# A nanobody on the loops of cytidine deaminase

The binder, a nanobody, covered several loops and neighboring helices of a cytidine deaminase from Eubacteriales. This surface mixed aromatic rings, prolines and cysteines with a few charged side chains.

Target: MIKYPIKEAFEARKNAYAPYSNFKVGAALLCNDGSVYRGCNIENASYPITLCAERAALASAVSDGRRDFRAIVIVGGDDYCPPCGMCRQALSEFADSDFEIVLAKSESEVKVYKISELLPESFSLDK

Starting nanobody: QVQLVESGGGLVQTGGSLRLSCAASGRIHKDYIFGWFRQAPGKEREFVSSILLFGGSTFYANSVKGRFTISRDNAKNTVYLQMNSLKAEDTAVYYCAAGEYFSYLFNGPEIYAYWGQGTQVTVSS

Co-folded model of the target and the binder:
């Protein structure tokens, strides 16, 4: 049974830089060996430069030489906070078929998806 | 190429209820987010509520949380805003908006590429 790093995602959320939206998100990326890399959203006045929590966690892990990922936990506000298409694409570059996206509202309220379930068809690049 | 048409605005007494509808047509992807914004005279357009098409997650401005409910009809491309316990401060033109969801920026108008014409909501005592 996998213990998802939900507490770590909540702790990471506390560090979010979100002055424009006031919506703080935390993420915790779990490696196969149990190591955890944290991220939070980092907003920018030029909104396309904004870095989502899950990409911040991914960047930290990859910069530390990691390639072997099991799951990512994402925590936002009162409702589940799914990754946007860009973040799902970024995760899919490193994810295998077993990789899980864990959306959490609390330590006990979670939804778990395989990344393939969250990769909707695009209008221009058929898969 | 999304078109949005709001309806359901009107005059209502303080404490009353009103339901806005937003009919969407055109090419709509599962990554879209639909939102309601409002603008009172002399004020900036402000975020009210939004709903993700995929998964149905909802977001609310603090000023409306607990009073307003956003929902979507799965059989139709229609988004609703149920407004309860209305206050004078809720008087505004309400706009439906749609765009591609990006990095939790659900309350920023910049991610919404498509906008309706607006519907007036007036709350009187």
């Amino acid at each position: 049974m996998i213990k998802y790093p939900i507490k770590e995602a909540f702790e990471a959320r506390k560090n979010a830089y979100a002055p424009y939206s006031n919506f703080k998100v935390g993420a915790a990326l779990l490696c196969n060996d149990g190591s955890v890399y944290r991220g939070c959203n980092i907003e920018n006045a030029s909104y396309p430069i904004t870095l989502c929590a899950e990409r911040a966690a991914l960047a930290s892990a990859v910069s530390d030489g990691r390639r072997d990922f099991r799951a990512i936990v994402i925590v936002g506000g009162d409702d589940y906070c799914p990754p946007c298409g860009m973040c799902r694409q970024a995760l899919s570059e490193f994810a295998d078929s077993d990789f899980e996206i864990v959306l959490a509202k609390s330590e006990s309220e979670v939804k778990v998806y395989k990344i393939s379930e969250l990769l909707p068809e695009s209008f221009s690049l058929d898969k | 190429q999304v078109q949005l048409v709001e309806s359901g605005g009107g005059l209502v007494q303080t404490g009353g209820s009103l339901r806005l509808s937003c009919a969407a047509s055109g090419r709509i992807h599962k990554d879209y987010i639909f939102g309601w914004f409002r603008q009172a005279p002399g004020k900036e357009r402000e975020f009210v509520s939004s709903i993700l098409l995929f998964g149905g997650s909802t977001f609310y401005a603090n000023s409306v949380k607990g009073r307003f409910t956003i929902s979507r009809d799965n059989a139709k491309n229609t988004v609703y805003l149920q407004m309860n316990s209305l206050k004078a401060e809720d008087t505004a033109v309400y706009y439906c908006a749609a765009g591609e969801y990006f990095s939790y920026l659900f309350n920023g108008p910049e991610i919404y590429a498509y906008w309706g014409q607006g519907t007036q909501v007036t709350v009187s005592s």

Nothing was measured: the structures were computed, and each change in binding reflects how a prediction rated the interface. Numbering runs sequentially along each chain, not by an antibody scheme. Mutations always refer to the binder, and each design was built on and compared with the best so far, the working design.

## CDR2 and the target's central pocket

L52P/F54Y altered two CDR2 residues that rested on target P82 and L118, respectively. It ranked far worse, with no reliable binding geometry. Proline may have distorted the loop, though the tyrosine could also have been responsible.

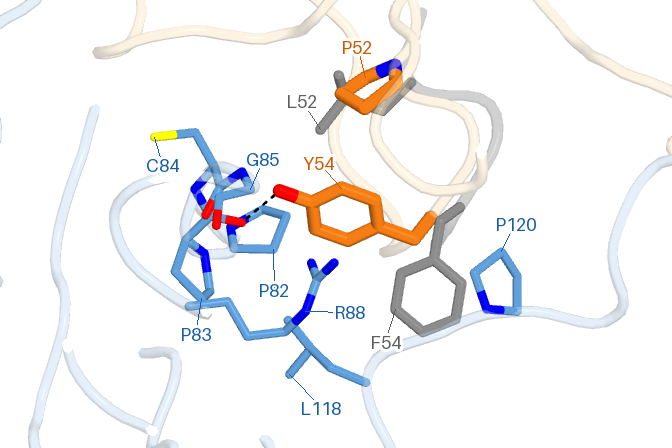
L52P/F54Y near target P82, R88 and L118, with old side chains gray, new ones orange and target residues blue. These views use one predicted model apiece and draw its polar contacts as dashes; only those that persist from model to model count as bonds in the text.

In S57G/S103G, the first serine had hydrogen-bonded to the backbone of target Y80, while the second only grazed T50, L51, C52 and C84. Binding was predicted to weaken sharply, and the placement became uncertain. Two glycines may have loosened CDR2 and CDR3 too much.

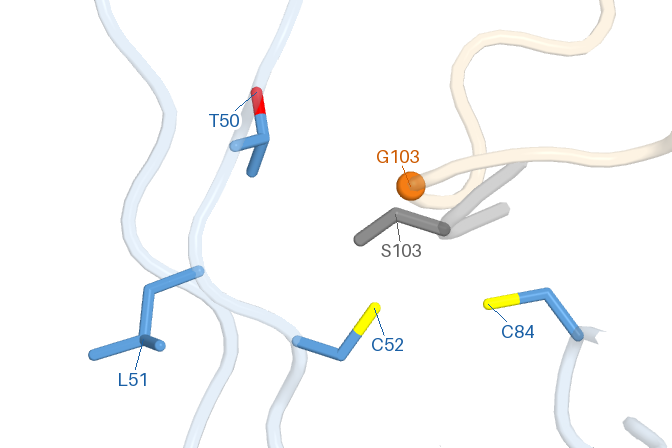
S103G beside target T50, L51, C52 and C84.

D31W/F59L replaced a salt bridge to target R88 and a ring lying against target F23. The design underperformed in silico and could not be placed confidently. Losing either the charge pair or the aromatic contact could explain this.

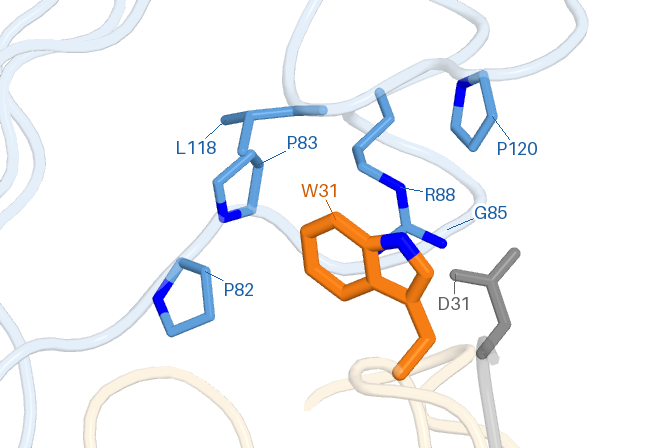
D31W near target G85, R88 and P120.

F54L/Y104H changed the contact with target L118 and a CDR3 tyrosine that sat in a pocket including target F23, V25, C52 and C81, hydrogen-bonded to E54 and the A53 backbone. It came out far behind in the prediction. No dependable complex emerged, but the smaller, more polar histidine plausibly suited that pocket poorly.

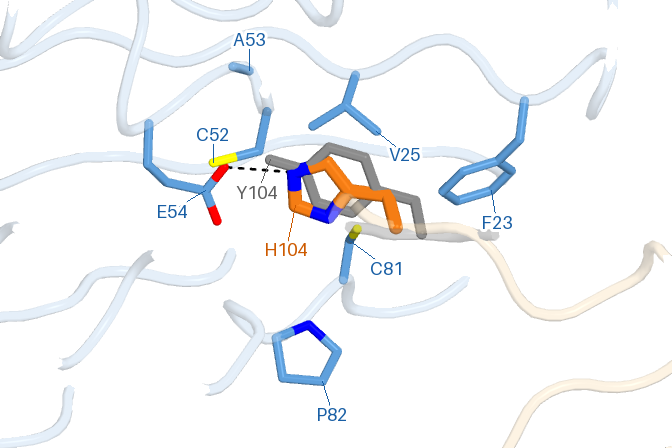
Y104H among target F23, V25, C52, E54 and C81.

Y104F/F106Y removed the pocket tyrosine's hydroxyl and added one to a ring touching target F23. The design ranked about the same and was not kept. The binder shifted, with F104 contacting target N41, T50 and C52 and hydrogen-bonding through its backbone to S21, while Y106 stayed on F23. The hydroxyl at 104 therefore seemed dispensable, at least in this pairing.

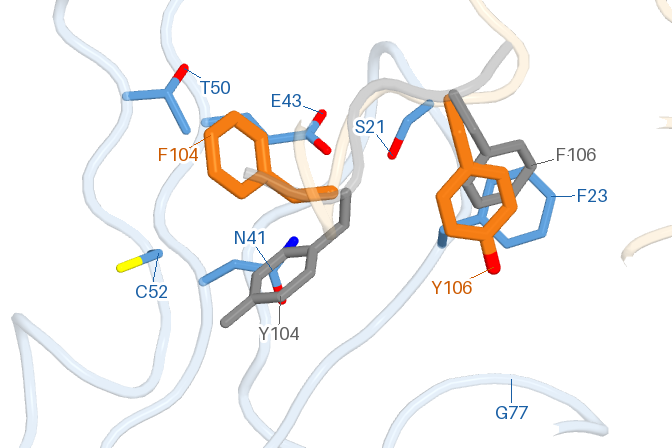
Y104F/F106Y near target S21, F23, N41, T50 and C52.

## The flanks of the interface

D31E/G108L lengthened the acid paired with target R88 and replaced a CDR3 glycine that had no steady contact. It outperformed the starting nanobody in silico and became the working design. E31 kept the salt bridge, and L108 reached target Y20, S21 and Y47, although binder I111 lost its packing on Y47. The added nonpolar coverage was a plausible cause, but the mutations were not separated.

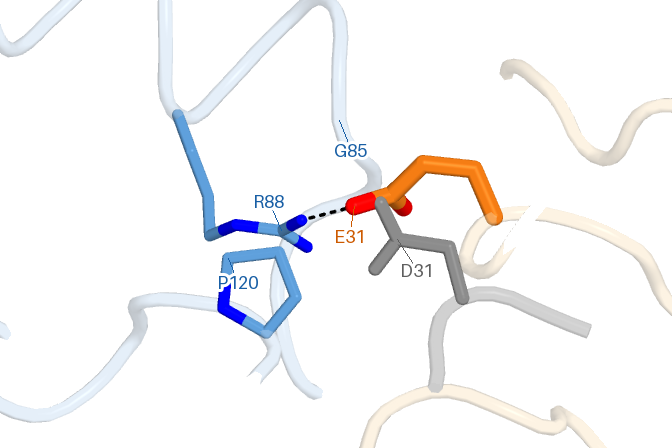
D31E beside target R88.

Y101F/F106M changed the binder's rings on target C84 and F23. The pair was predicted to strengthen binding and was carried forward. Both residues kept their partners, while binder T58 gained hydrogen bonds to target D79 and binder Y104 gained one to the P82 backbone. A subtle reseating of the loops may have mattered more than either direct contact.

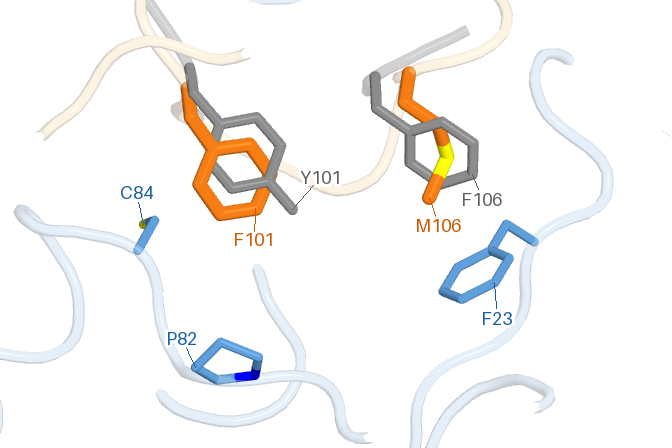
Y101F/F106M with target F23, P82 and C84.

In F54E/F59M, the first ring had been lying on target R88 and L118, the second on F23 and C81. This design ranked far worse and had no trustworthy placement. Glutamate might have paired with R88, but the site probably needed the broad nonpolar face of a ring, and the change at 59 may have added to the cost.

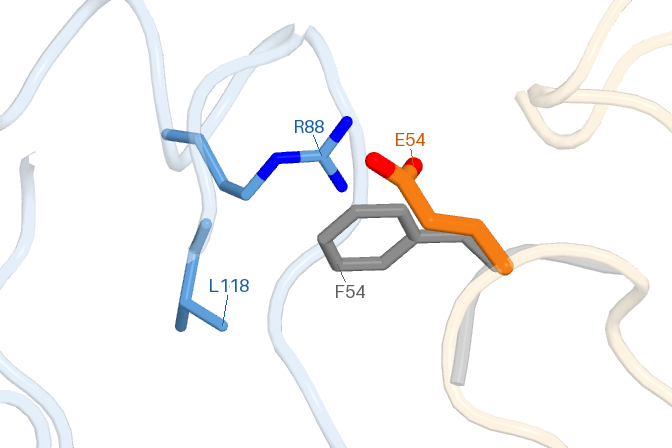
F54E overlaid on the working design's pose, beside target R88 and L118.

H29S/G55L changed two residues, in CDR1 and CDR2, that lacked steady target contacts. It came out ahead in the prediction and became the working design. S29 still made no lasting contact, whereas L55 settled against target P82, Y113 and L118. Covering that hydrophobic patch was the likelier source of the gain.

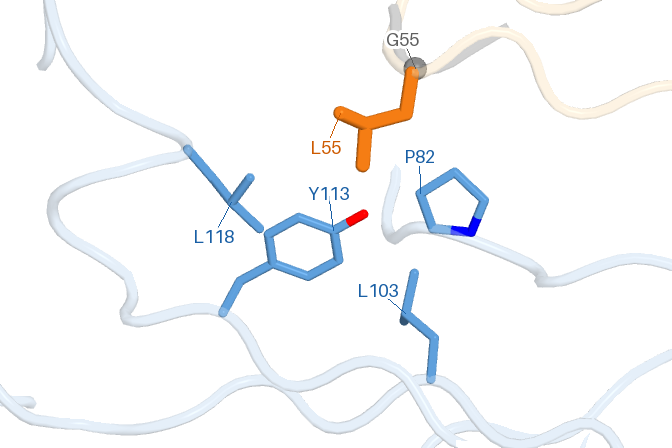
G55L near target P82, L103, Y113 and L118.

## CDR3 from the pocket to target Y47

Y104G/L108W removed the ring contacting target F23, V25 and C81 and enlarged the leucine on Y20 and Y47. It was expected to reduce affinity greatly. G104 retained only its backbone hydrogen bond to target S21. W108 added contacts with target S21 and A45, but these apparently could not make up for an emptied pocket.

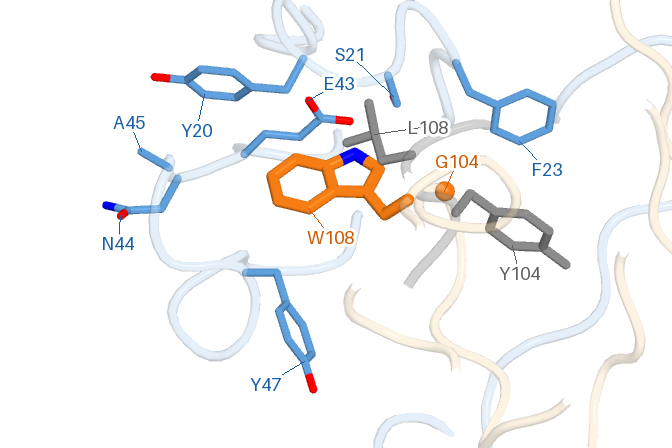
Y104G/L108W near target Y20, S21, F23, A45 and Y47.

L105F/L108Q replaced two leucines, one on target E43 and Y47, the other on Y20 and Y47. The result ranked worse. F105 additionally touched target S21 and T50, and Q108 hydrogen-bonded to Y47 and the Y20 backbone. Those bonds may not have repaid the cost of taking an amide out of water, or the ring may have crowded its site.

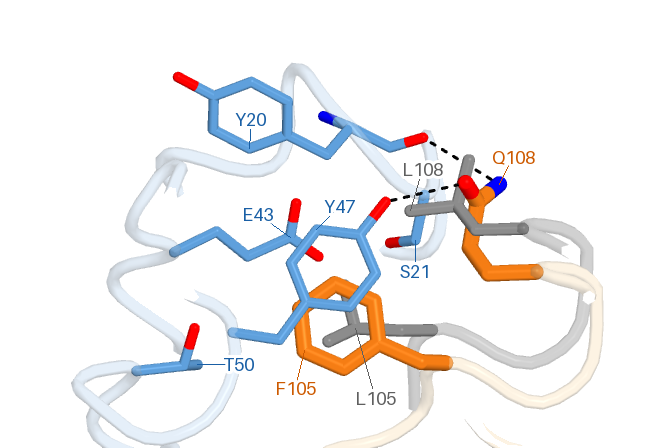
L105F/L108Q among target Y20, S21, E43, Y47 and T50.

L52Y/L105F combined the same change on target E43 and Y47 with a larger residue on P82. It underperformed by a wide margin in silico. F105 made the same contacts as in the previous design, and Y52 hydrogen-bonded to target R88. However, binder F54 left P82, and binder S57 and T58 lost hydrogen bonds to target Y80 and D79, suggesting that the tyrosine displaced CDR2.

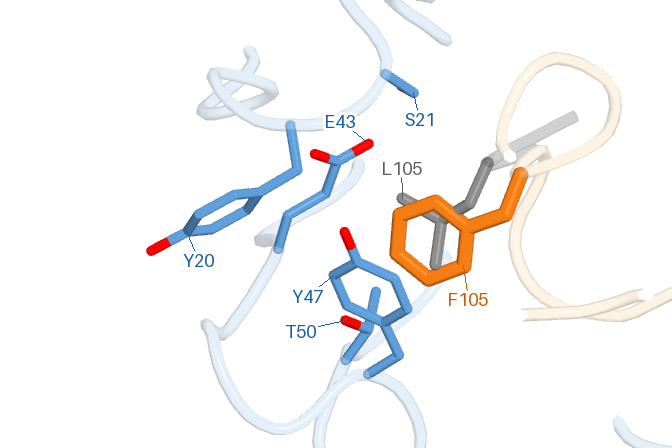
L105F beside target S21, E43, Y47 and T50.

E31A/S103R removed the acid paired with target R88 and enlarged a serine that just brushed T50 and C52. The prediction put it far behind. The salt bridge vanished and the binder shifted. R103 hydrogen-bonded to the backbones of target P48 and T50 but lay near target R55, so charge repulsion may have compounded the loss.

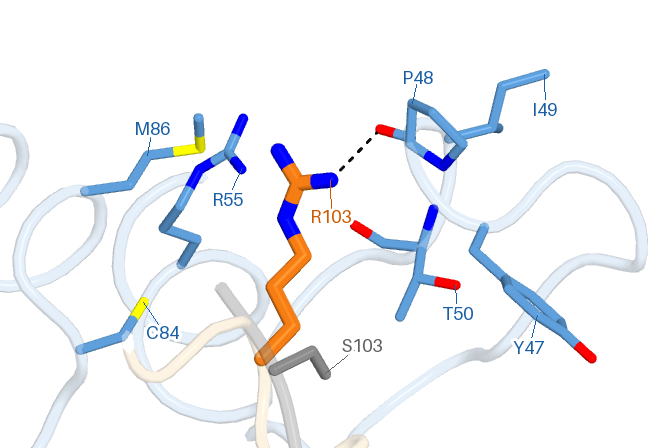
S103R near target P48, T50, R55 and M86.

## Around target P82 and L118

F54Y/I111V added a hydroxyl to the ring on target P82, R88 and L118 and shortened a residue that hardly reached Y47. It was predicted to weaken binding. V111 remained marginal, while Y54 hydrogen-bonded to target R88 and the P83 backbone but left L118. Trading hydrophobic packing for polar contacts seemed unfavorable here.

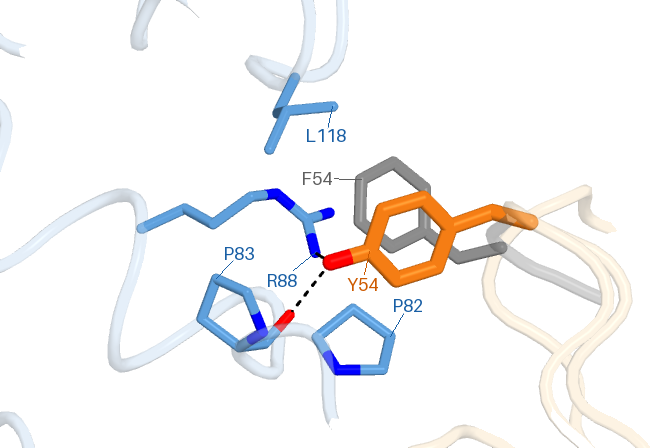
F54Y with target P82, P83, R88 and L118.

L55P/L105Y replaced the leucine on target P82, Y113 and L118 and the one on E43 and Y47. It ranked far worse. The binder moved, P55 held only target P82, and binder F54 lost P82 and R88. Y105 gained a hydrogen bond to target T50, but this probably could not offset the disturbance to CDR2.

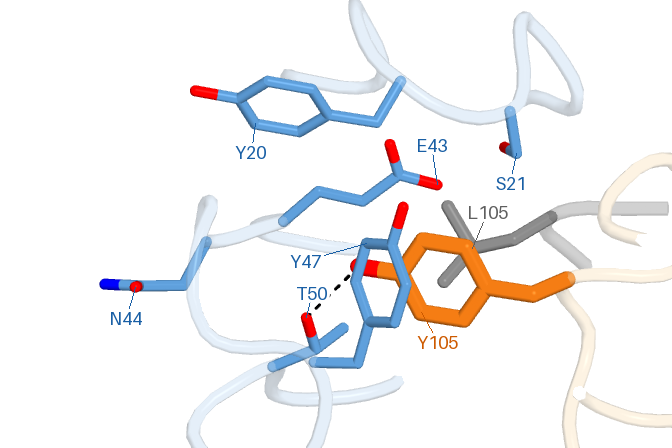
L105Y near target S21, E43, Y47 and T50.

F54M/S57Y changed the ring on target P82, R88 and L118 and the serine bonded to the Y80 backbone. A large drop in affinity was expected. M54 touched only target P120, while Y57 lay on Y80, P82 and L103 and hydrogen-bonded to Y113. Binder L55 lost P82 and Y113, as though the tyrosine had taken its space.

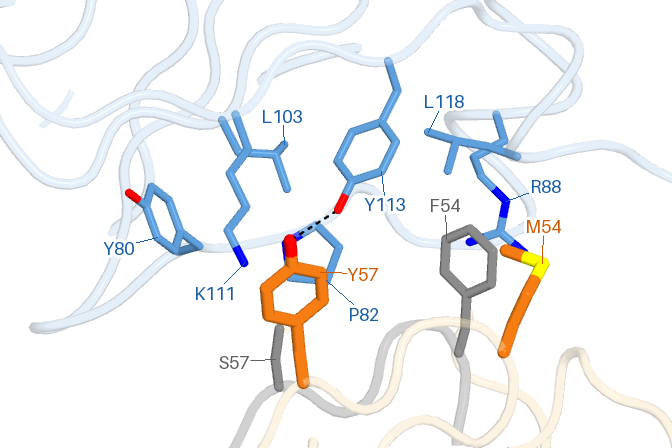
F54M/S57Y near target Y80, P82, L103, Y113 and L118.

S57V/Y104V put valine in place of both the serine bonded to target Y80 and the pocket ring on F23, V25 and C81. It came out far behind in the prediction, with no convincing arrangement of the two proteins. Valine cannot form serine's side-chain hydrogen bond and was probably too short for the pocket.

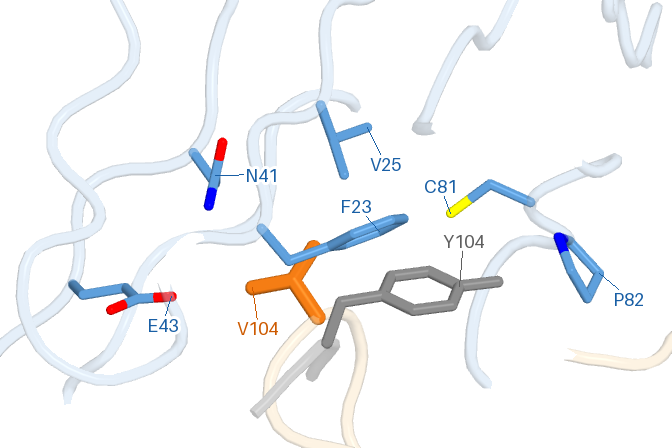
Y104V among target F23, V25, C81 and P82.

L55Y/F102Y introduced tyrosines for the leucine on target P82, Y113 and L118 and the ring on Y47 and P48. It underperformed badly in silico. Y55 hydrogen-bonded to target R88 and the P83 backbone, but binder F54 lost P82, R88 and L118, suggesting competition for one site. Y102 also left its partners for target M86.

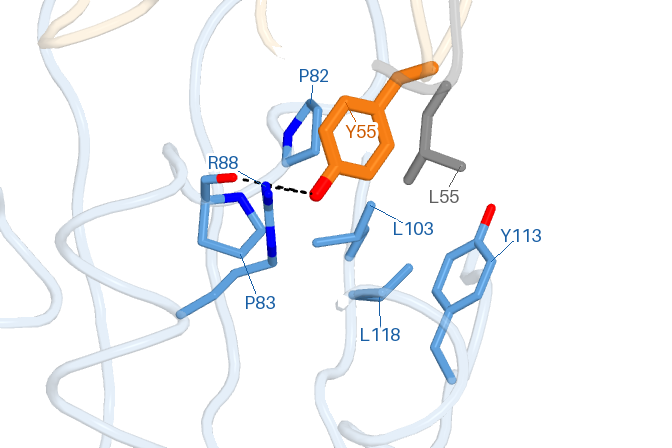
L55Y near target P82, P83, R88, Y113 and L118.

## The interface as a whole

The best design carried H29S/D31E/G55L/Y101F/F106M/G108L. It ranked far better than the starting nanobody, and its interface was predicted with confidence.

Final nanobody: QVQLVESGGGLVQTGGSLRLSCAASGRISKEYIFGWFRQAPGKEREFVSSILLFLGSTFYANSVKGRFTISRDNAKNTVYLQMNSLKAEDTAVYYCAAGEFFSYLMNLPEIYAYWGQGTQVTVSS

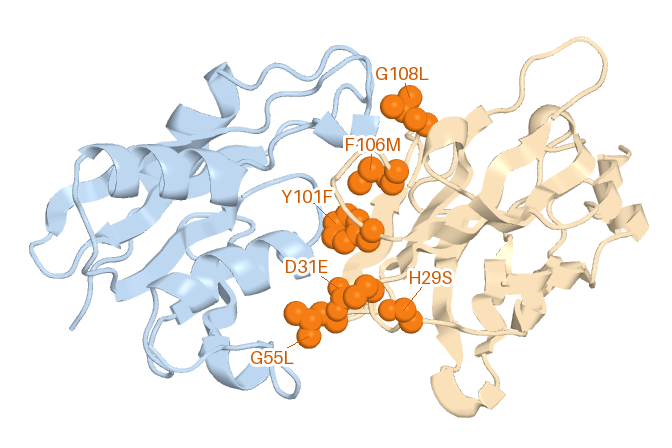
The final complex, with the target pale blue, the binder pale orange and side chains that differ from the start as orange spheres.

Because mutations came in pairs, preferences at single positions remained inferences. In CDR3, the predictions favored a large aromatic residue at binder 104, in the pocket by target F23, V25 and C81. They also favored nonpolar side chains around it: F101 on target C84, F102 on Y47 and P48, M106 on F23, and leucines at 105 and 108 on Y47.

In CDR2, they favored binder L52, F54 and L55 over the patch formed by target P82, Y113 and L118, with F59 on target F23. The polar anchors were an acid at binder 31 facing target R88, a small hydrogen-bonding serine at 57 against the Y80 backbone, and binder T58 and K65 paired with target D79 and D78.

The predictions disfavored designs that shrank residue 104, put rings at 105, placed a positive charge near target R55, or brought proline or tyrosine into the closely packed CDR2. Extra hydrogen bonds tended not to help when they displaced existing packing, whereas leucines replacing glycines beside uncovered hydrophobic surface accompanied predicted gains.